Client: The target is the CRISPR-associated endonuclease Cas2 from Weissella soli. Where does the nanobody sit on it?

Consultant: On a mostly helical surface with adjoining loops, where hydrophobic and charged side chains lie close together. Every structure and binding effect we discuss is inferred by computation, not observed in an experiment.

Client: Here is the target sequence: MSKFFNISSEERTHMADKTKSYVLIYDITETKIRTKVSKTLVGFGGIRIQKSSFEFQVRESKFMQIFIAIEEMINDDDSVIGYQIIEVNRYRQANLQFPEAMDSIMVI

And the starting nanobody: EVQLVESGGGLVQPGGSLRLSCAASGYTSRGNPMGWYRQAPGKGREFVAAIGRSGLTAYADSVKGRFTISRDNSKNTVYLQMNSLRAEDTAVYYCAAYDVSTGLPAYWGQGTQVTVSS

In silico complex, binder last:
Amino acid sequence: MSKFFNISSEERTHMADKTKSYVLIYDITETKIRTKVSKTLVGFGGIRIQKSSFEFQVRESKFMQIFIAIEEMINDDDSVIGYQIIEVNRYRQANLQFPEAMDSIMVI
Amino acid sequence: EVQLVESGGGLVQPGGSLRLSCAASGYTSRGNPMGWYRQAPGKGREFVAAIGRSGLTAYADSVKGRFTISRDNSKNTVYLQMNSLRAEDTAVYYCAAYDVSTGLPAYWGQGTQVTVSS
Repeated sequence: MSKFFNISSEERTHMADKTKSYVLIYDITETKIRTKVSKTLVGFGGIRIQKSSFEFQVRESKFMQIFIAIEEMINDDDSVIGYQIIEVNRYRQANLQFPEAMDSIMVI
Repeated sequence: EVQLVESGGGLVQPGGSLRLSCAASGYTSRGNPMGWYRQAPGKGREFVAAIGRSGLTAYADSVKGRFTISRDNSKNTVYLQMNSLRAEDTAVYYCAAYDVSTGLPAYWGQGTQVTVSS
């Protein structure tokens, strides 16, 4: 289990806001709705991972607010799923880059 | 035109309880997301709780376990049950309704004062 006890005082202050990592994945059929949802997620500070997935580093209350907003924008046939990531280890194919703000990446 | 009317505020002792109500009119019958925000003197407006159409709820960390948001769609009314009140809960509480096209609060009530006095 990853621990924050070895983090510097400055890093702890920066991270003291109870920020957690989340992945939001959606399956939205209508292009107009899908585009509006993706723009909304960017506006909430989401980092796009794939065409239909975003990563967030936010407080749990904020993630739940984001989830509620997206839930109301989609049709009954659409889906949105959220996961909290407890320990962030990112793996990607060698030709992709994650934003530098993400902690760890393992090239496969 | 969307109108939101809050009620149920007042003066209460620490550890006490209040229930706020927010009656909405001018909405469609779909049960749009609604929430509660609060503003203490000299501070910005802060999120308290929200409830989505499906009943999914979100709470600020400072109120989890003490406050409960609920809704009665037949009355277009959202409630905030506030238990174990503390002095730091003192604020004007605003009901908000979300714009489904943006996912952001777009309609606000006039506010109801909650004062927790020791």

Numbering runs sequentially along each chain, without an antibody scheme. The first round changes binder Ala58 to Arg, in CDR2. The alanine rests against target Met64. What happens?

Consultant: Predicted binding is reduced, and no reliable placement on the target emerges. Arginine may be too long for the space around alanine's methyl group. The starting sequence remains the working design, on which the next replacement is made.

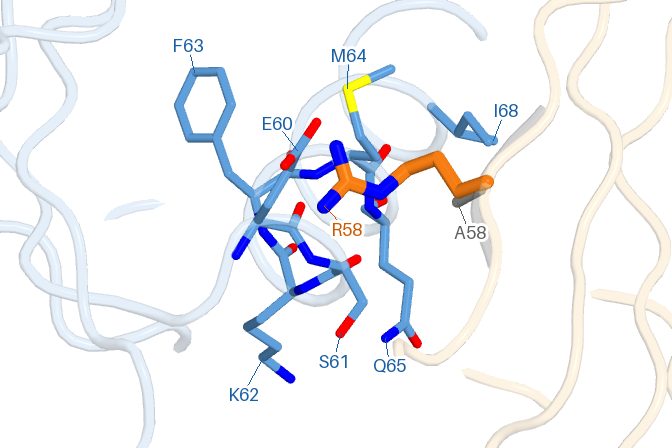
Ala58 to Arg overlaid on the earlier pose near target Ser61, Met64 and Gln65, with the old side chain gray, the new one orange and target residues blue. These views use one predicted model apiece and draw its polar contacts as dashes; the description keeps to bonds found in a majority of the models.

Client: What about Val100 to Ser, in CDR3? The valine lies against target Glu72.

Consultant: This is predicted to improve binding, and it enters the working design. Ser100 still touches Glu72, although binder Leu56 loses contact with target Ile68. A small hydroxyl group is probably a better neighbour for a carboxylate than valine's methyl groups are.

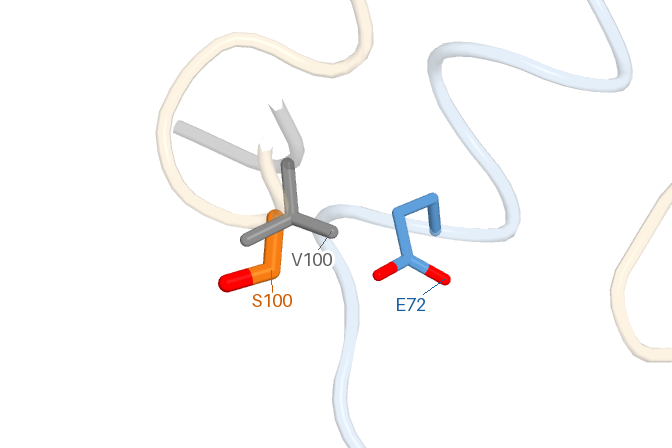
Val100 to Ser beside target Glu72.

Client: Next is Arg53 to Leu, in CDR2. The arginine forms a salt bridge with target Glu72.

Consultant: The variant is expected to be a weaker binder, so Arg53 stays. Leucine touches target Glu71 and hydrogen bonds to it through the backbone, but that apparently cannot replace a positive charge on this acidic patch.

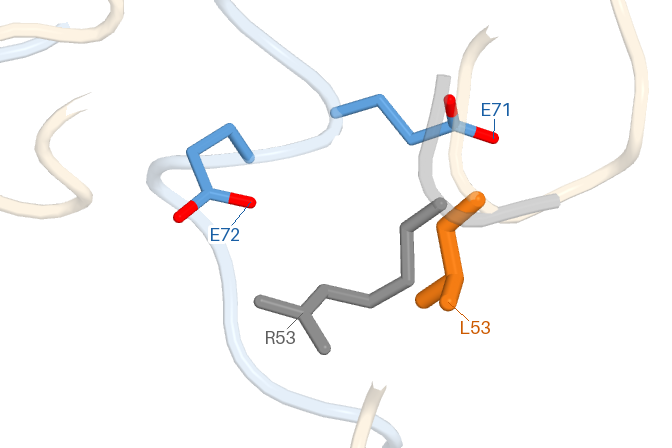
Arg53 to Leu with target Glu71 and Glu72.

Client: In CDR1, Gly31 has no steady contact with the target. How does Gly31 to Val fare?

Consultant: Predicted binding is essentially unchanged, and glycine is kept. The valine only grazes target Glu72, perhaps too lightly to matter. Binder Arg53 gains a hydrogen bond to the backbone of target Ile74, without evident benefit.

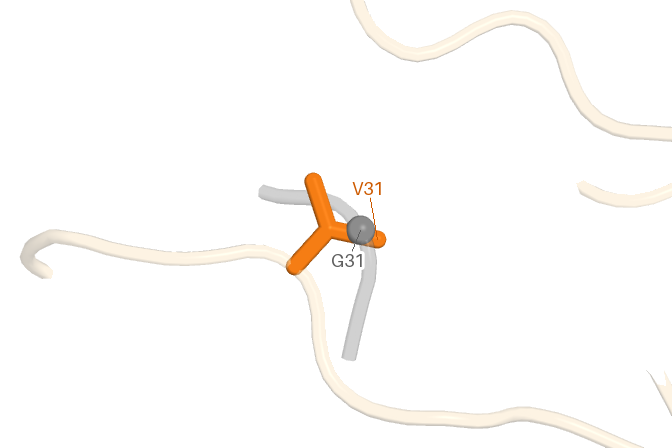
Gly31 to Val, with no target residue near enough to draw.

Client: And binder Ala58 to Val, where the alanine meets target Met64?

Consultant: That is predicted to impair binding and is set aside. Valine touches target Ser61, Met64 and Ile68, and the bond from binder Arg53 to target Ile74 appears here too. More contacts need not mean a better fit: the branched side chain may crowd the helix.

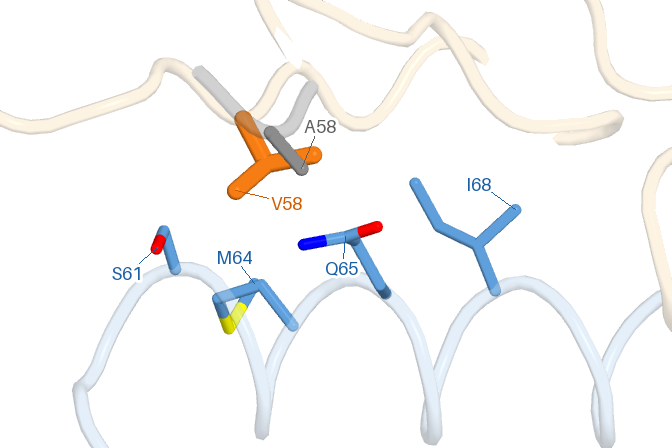
Ala58 to Val among target Ser61, Met64, Gln65 and Ile68.

Client: The next round takes that same neighbour of target Met64 and changes Ala58 to Met.

Consultant: Predicted binding is greatly reduced, so alanine remains. The pose is too uncertain to assign contacts. Methionine is flexible, but flexibility does not seem to compensate for its size.

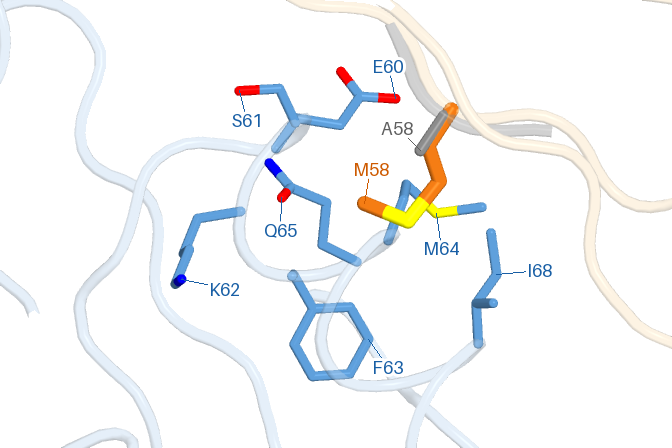
Ala58 to Met overlaid on the earlier pose near target Ser61, Met64 and Gln65.

Client: What does an aromatic ring do in place of that alanine against target Met64, with Ala58 to Tyr?

Consultant: It is predicted to be very harmful and is not adopted. No dependable binding arrangement is found, plausibly because the ring has no room between the binder and the helix.

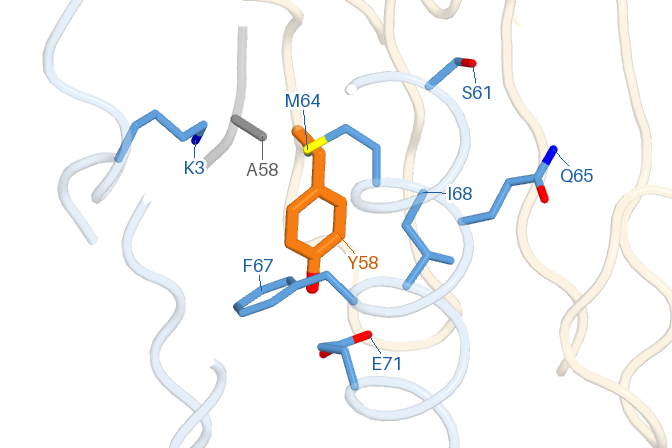
Ala58 to Tyr with target residues including Met64, Gln65 and Ile68.

Client: Also in CDR2, Leu56 touches target Met64 and Phe67. What comes of Leu56 to Val?

Consultant: Predicted binding is improved, and Val56 joins Ser100 in the working design. It keeps the Phe67 contact and gives up Met64. A shorter hydrophobic side chain may sit more comfortably here, though the contacts alone do not explain the gain.

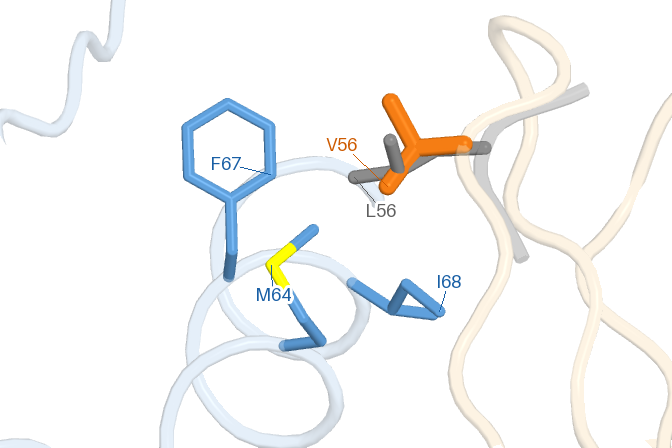
Leu56 to Val near target Met64, Phe67 and Ile68.

Client: Now Ser101 to Thr, in CDR3. The serine just brushes target Lys36 and Met73.

Consultant: The replacement is predicted to be harmless but offers no clear gain, so serine stays. Threonine settles against Lys36. It keeps a hydroxyl, and there seems to be room for its extra methyl group.

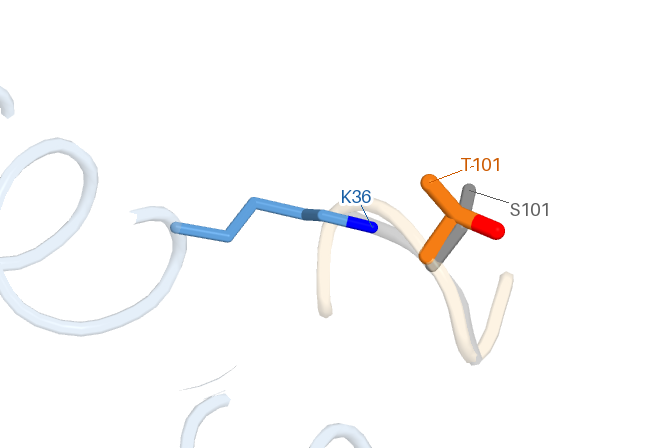
Ser101 to Thr beside target Lys36.

Client: How about binder Ala58 to Ile, at the contact with target Met64?

Consultant: This is expected to be a much weaker binder, with no trustworthy pose, and alanine is retained. Arginine, valine, methionine, tyrosine and isoleucine differ in chemistry but are all larger than alanine, which points to limited space.

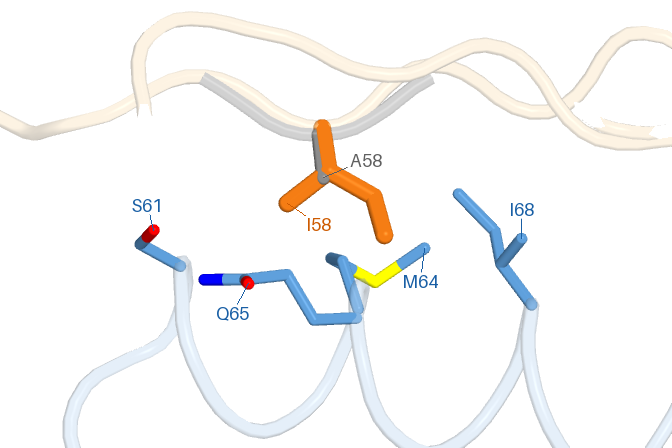
Ala58 to Ile overlaid on the earlier pose near target Ser61, Met64, Gln65 and Ile68.

Client: Ser54, in CDR2, hydrogen bonds to target Glu71 through both its backbone and its side chain. What does Ser54 to Tyr do?

Consultant: It is predicted to be harmful and is not carried forward. Tyrosine leans on Glu71 and reaches target Asp76 with a hydrogen bond, but both original bonds disappear. That looks like a poor exchange.

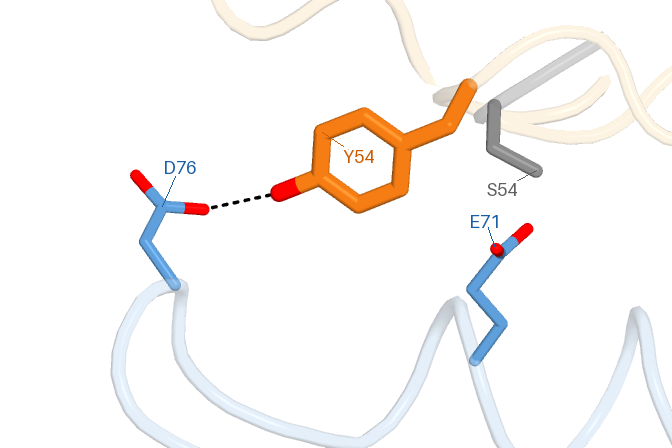
Ser54 to Tyr with target Glu71 and Asp76.

Client: And Ser54 to His, starting from the same pair of bonds to target Glu71?

Consultant: Predicted binding is reduced, so serine stays. Histidine touches Glu71 and makes a side-chain hydrogen bond to it, but the backbone bond is missing. The ring may hold the loop too far away.

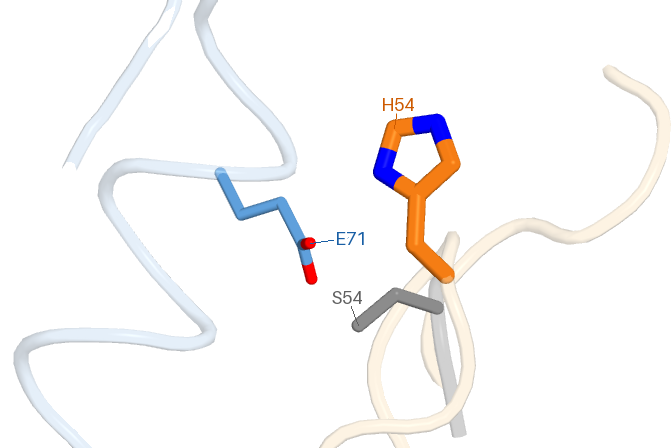
Ser54 to His beside target Glu71.

Client: Nearby in CDR2, Gly52 lightly touches target Ile68 and Glu71. What about Gly52 to Ile?

Consultant: That is predicted to impair binding severely, and glycine is kept. The binder cannot be placed with confidence. Having no side chain probably lets this position approach the helix, or lets the loop take a shape that isoleucine resists.

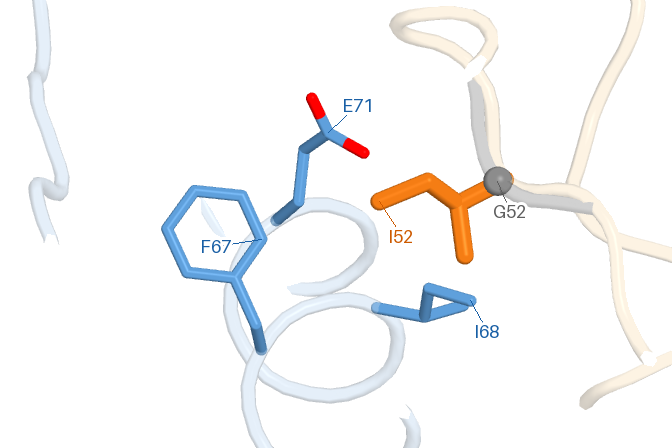
Gly52 to Ile overlaid on the earlier pose near target Phe67, Ile68 and Glu71.

Client: The next round is Gly103 to Tyr, in CDR3. This glycine skims target Ala69 and Met73.

Consultant: Predicted binding is sharply reduced, leaving the working design as it is. With no reliable pose, I can only infer that the ring crowds the target or distorts the loop.

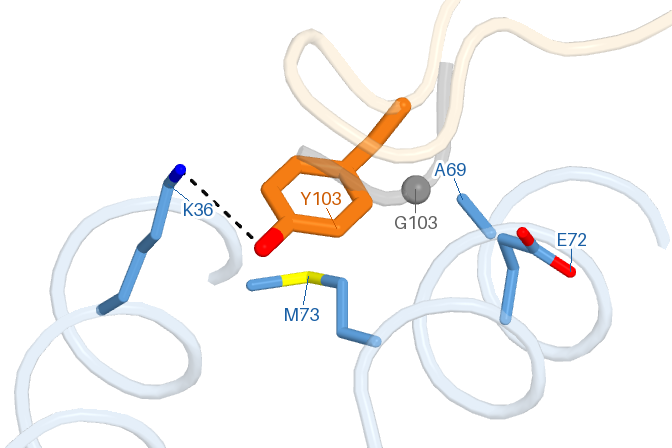
Gly103 to Tyr with target Lys36, Ala69, Glu72 and Met73.

Client: What happens with binder Ser54 to Glu, at the serine that bonds to target Glu71?

Consultant: A far weaker binder is expected, and the replacement is dropped. Glu54 touches Glu71 without either hydrogen bond, and the two negative charges probably repel. Binder Tyr98 gains contacts with target Ile68 and Glu72, which evidently do not compensate.

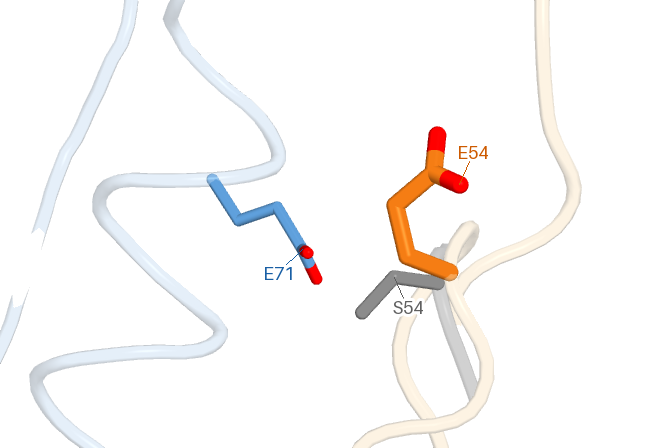
Ser54 to Glu beside target Glu71.

Client: Binder Ser100 currently rests against target Glu72. How does Ser100 to Gly compare?

Consultant: It is predicted to impair binding, so Ser100 stays. Glycine only grazes target Glu72 and Met73. Binder Asn32 comes into contact with Glu72, while binder Arg53 loses its salt bridge there and bonds to the backbone of target Glu71. The serine side chain may help organize this region.

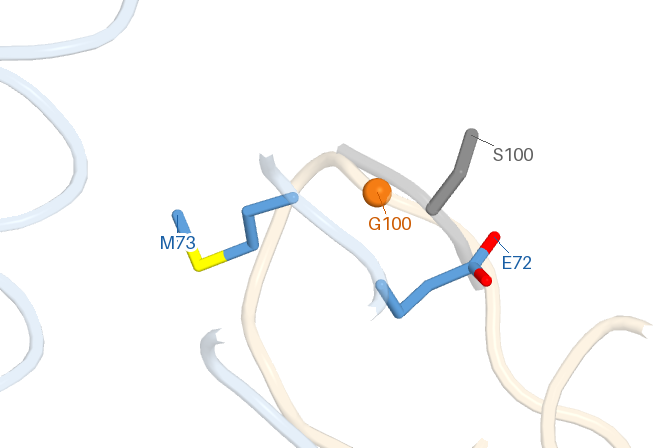
Ser100 to Gly near target Glu72 and Met73.

Client: In CDR1, Pro33 lies against target Ile68 and Glu72. What follows from Pro33 to Ser?

Consultant: The replacement is predicted to be helpful and becomes part of the working design. Ser33 hydrogen bonds to Glu72 through its hydroxyl and its backbone NH, both of which proline lacks. Binder Tyr98 now touches Glu72, and binder Ser100 turns its contact with it into a hydrogen bond. Surrounding the carboxylate with donors likely explains the gain.

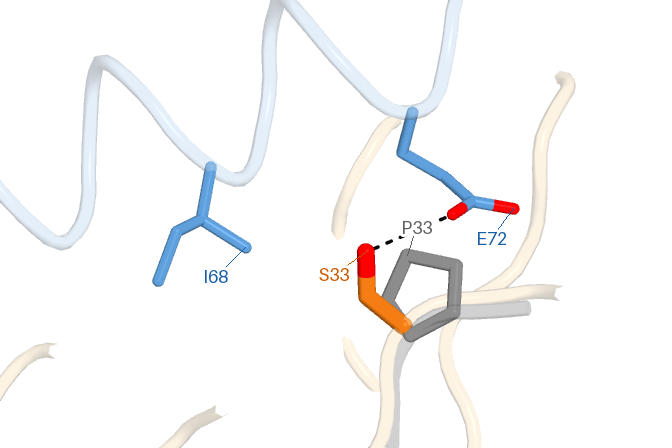
Pro33 to Ser with target Ile68 and Glu72.

Client: Arg30, also in CDR1, hydrogen bonds to the backbone of target Glu72 and Ile74. What about Arg30 to Tyr?

Consultant: Predicted binding is about the same, and arginine is retained. Tyrosine makes no lasting target contact, which suggests those bonds add little overall, perhaps because water can take their place.

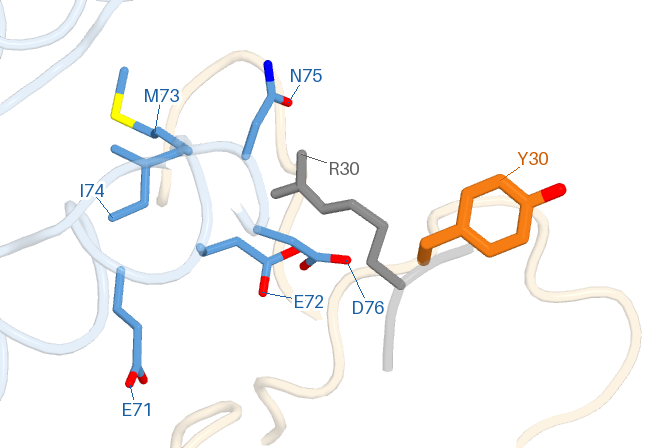
Arg30 to Tyr near the target stretch from Glu71 to Asp76.

Client: And binder Gly103 to Gln? The glycine now brushes target Ala69, Glu72 and Met73.

Consultant: Predicted binding is greatly reduced, so glycine stays. Glutamine hydrogen bonds to target Thr40 and touches both it and Met73. However, binder Ser100 loses its bond to Glu72, and binder Leu104 leaves target Phe44. As with tyrosine, added bulk may displace CDR3.

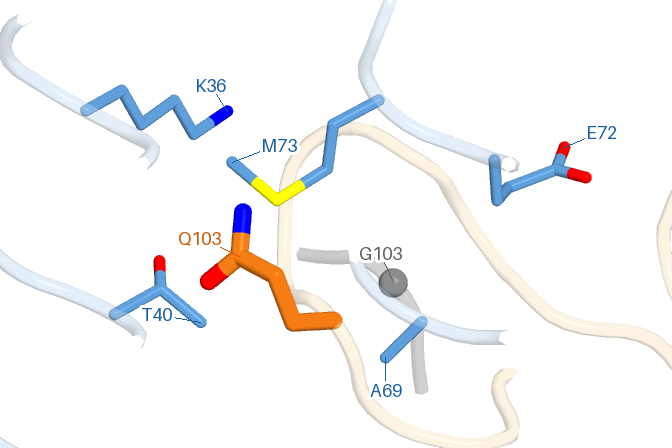
Gly103 to Gln with target Lys36, Thr40, Ala69, Glu72 and Met73.

Client: Which design comes out best overall?

Consultant: The one combining Val100 to Ser, Leu56 to Val and Pro33 to Ser. It is expected to be a much stronger binder than the start, and its interface is predicted with confidence.

Its sequence is: EVQLVESGGGLVQPGGSLRLSCAASGYTSRGNSMGWYRQAPGKGREFVAAIGRSGVTAYADSVKGRFTISRDNSKNTVYLQMNSLRAEDTAVYYCAAYDSSTGLPAYWGQGTQVTVSS

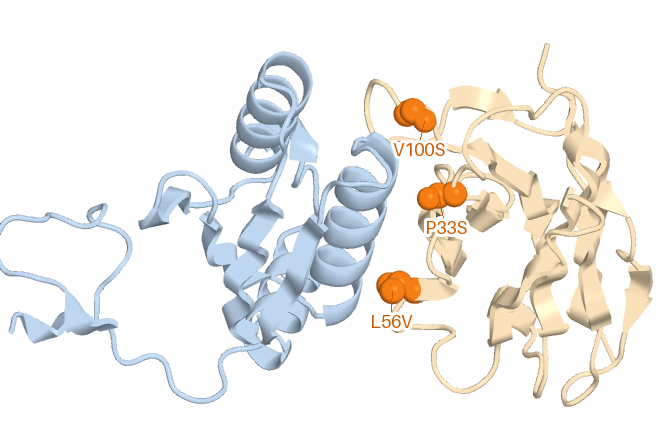
The whole final complex, with the target pale blue, the binder pale orange and the side chains that differ from the start as orange spheres.

Client: So what does this target want from a binder?

Consultant: The predictions favor small hydrogen-bond donors around its glutamates: binder Ser54 at target Glu71, and binder Ser33 and Ser100, alongside Asn32, at target Glu72. They also favor a positive charge at binder Arg53, whose salt bridge in the final model is with target Asp76.

The hydrophobic patch appears to suit compact side chains, with binder Val56 on target Phe67 and binder Ala58 on target Met64 and Gln65. Binder Phe47 and Leu104 touch target Gln65 and Phe44, while binder Asp61 and Lys64 form salt bridges with target Arg59 and Glu60, though no round tests those positions.

On the binder, the replacements at 30, 31 and 101 make little predicted difference. The predictions argue against enlarging Ala58, adding bulk at Gly52 or Gly103, removing the side chain of Ser100, and replacing Ser54 with a ring or, especially, a negative charge.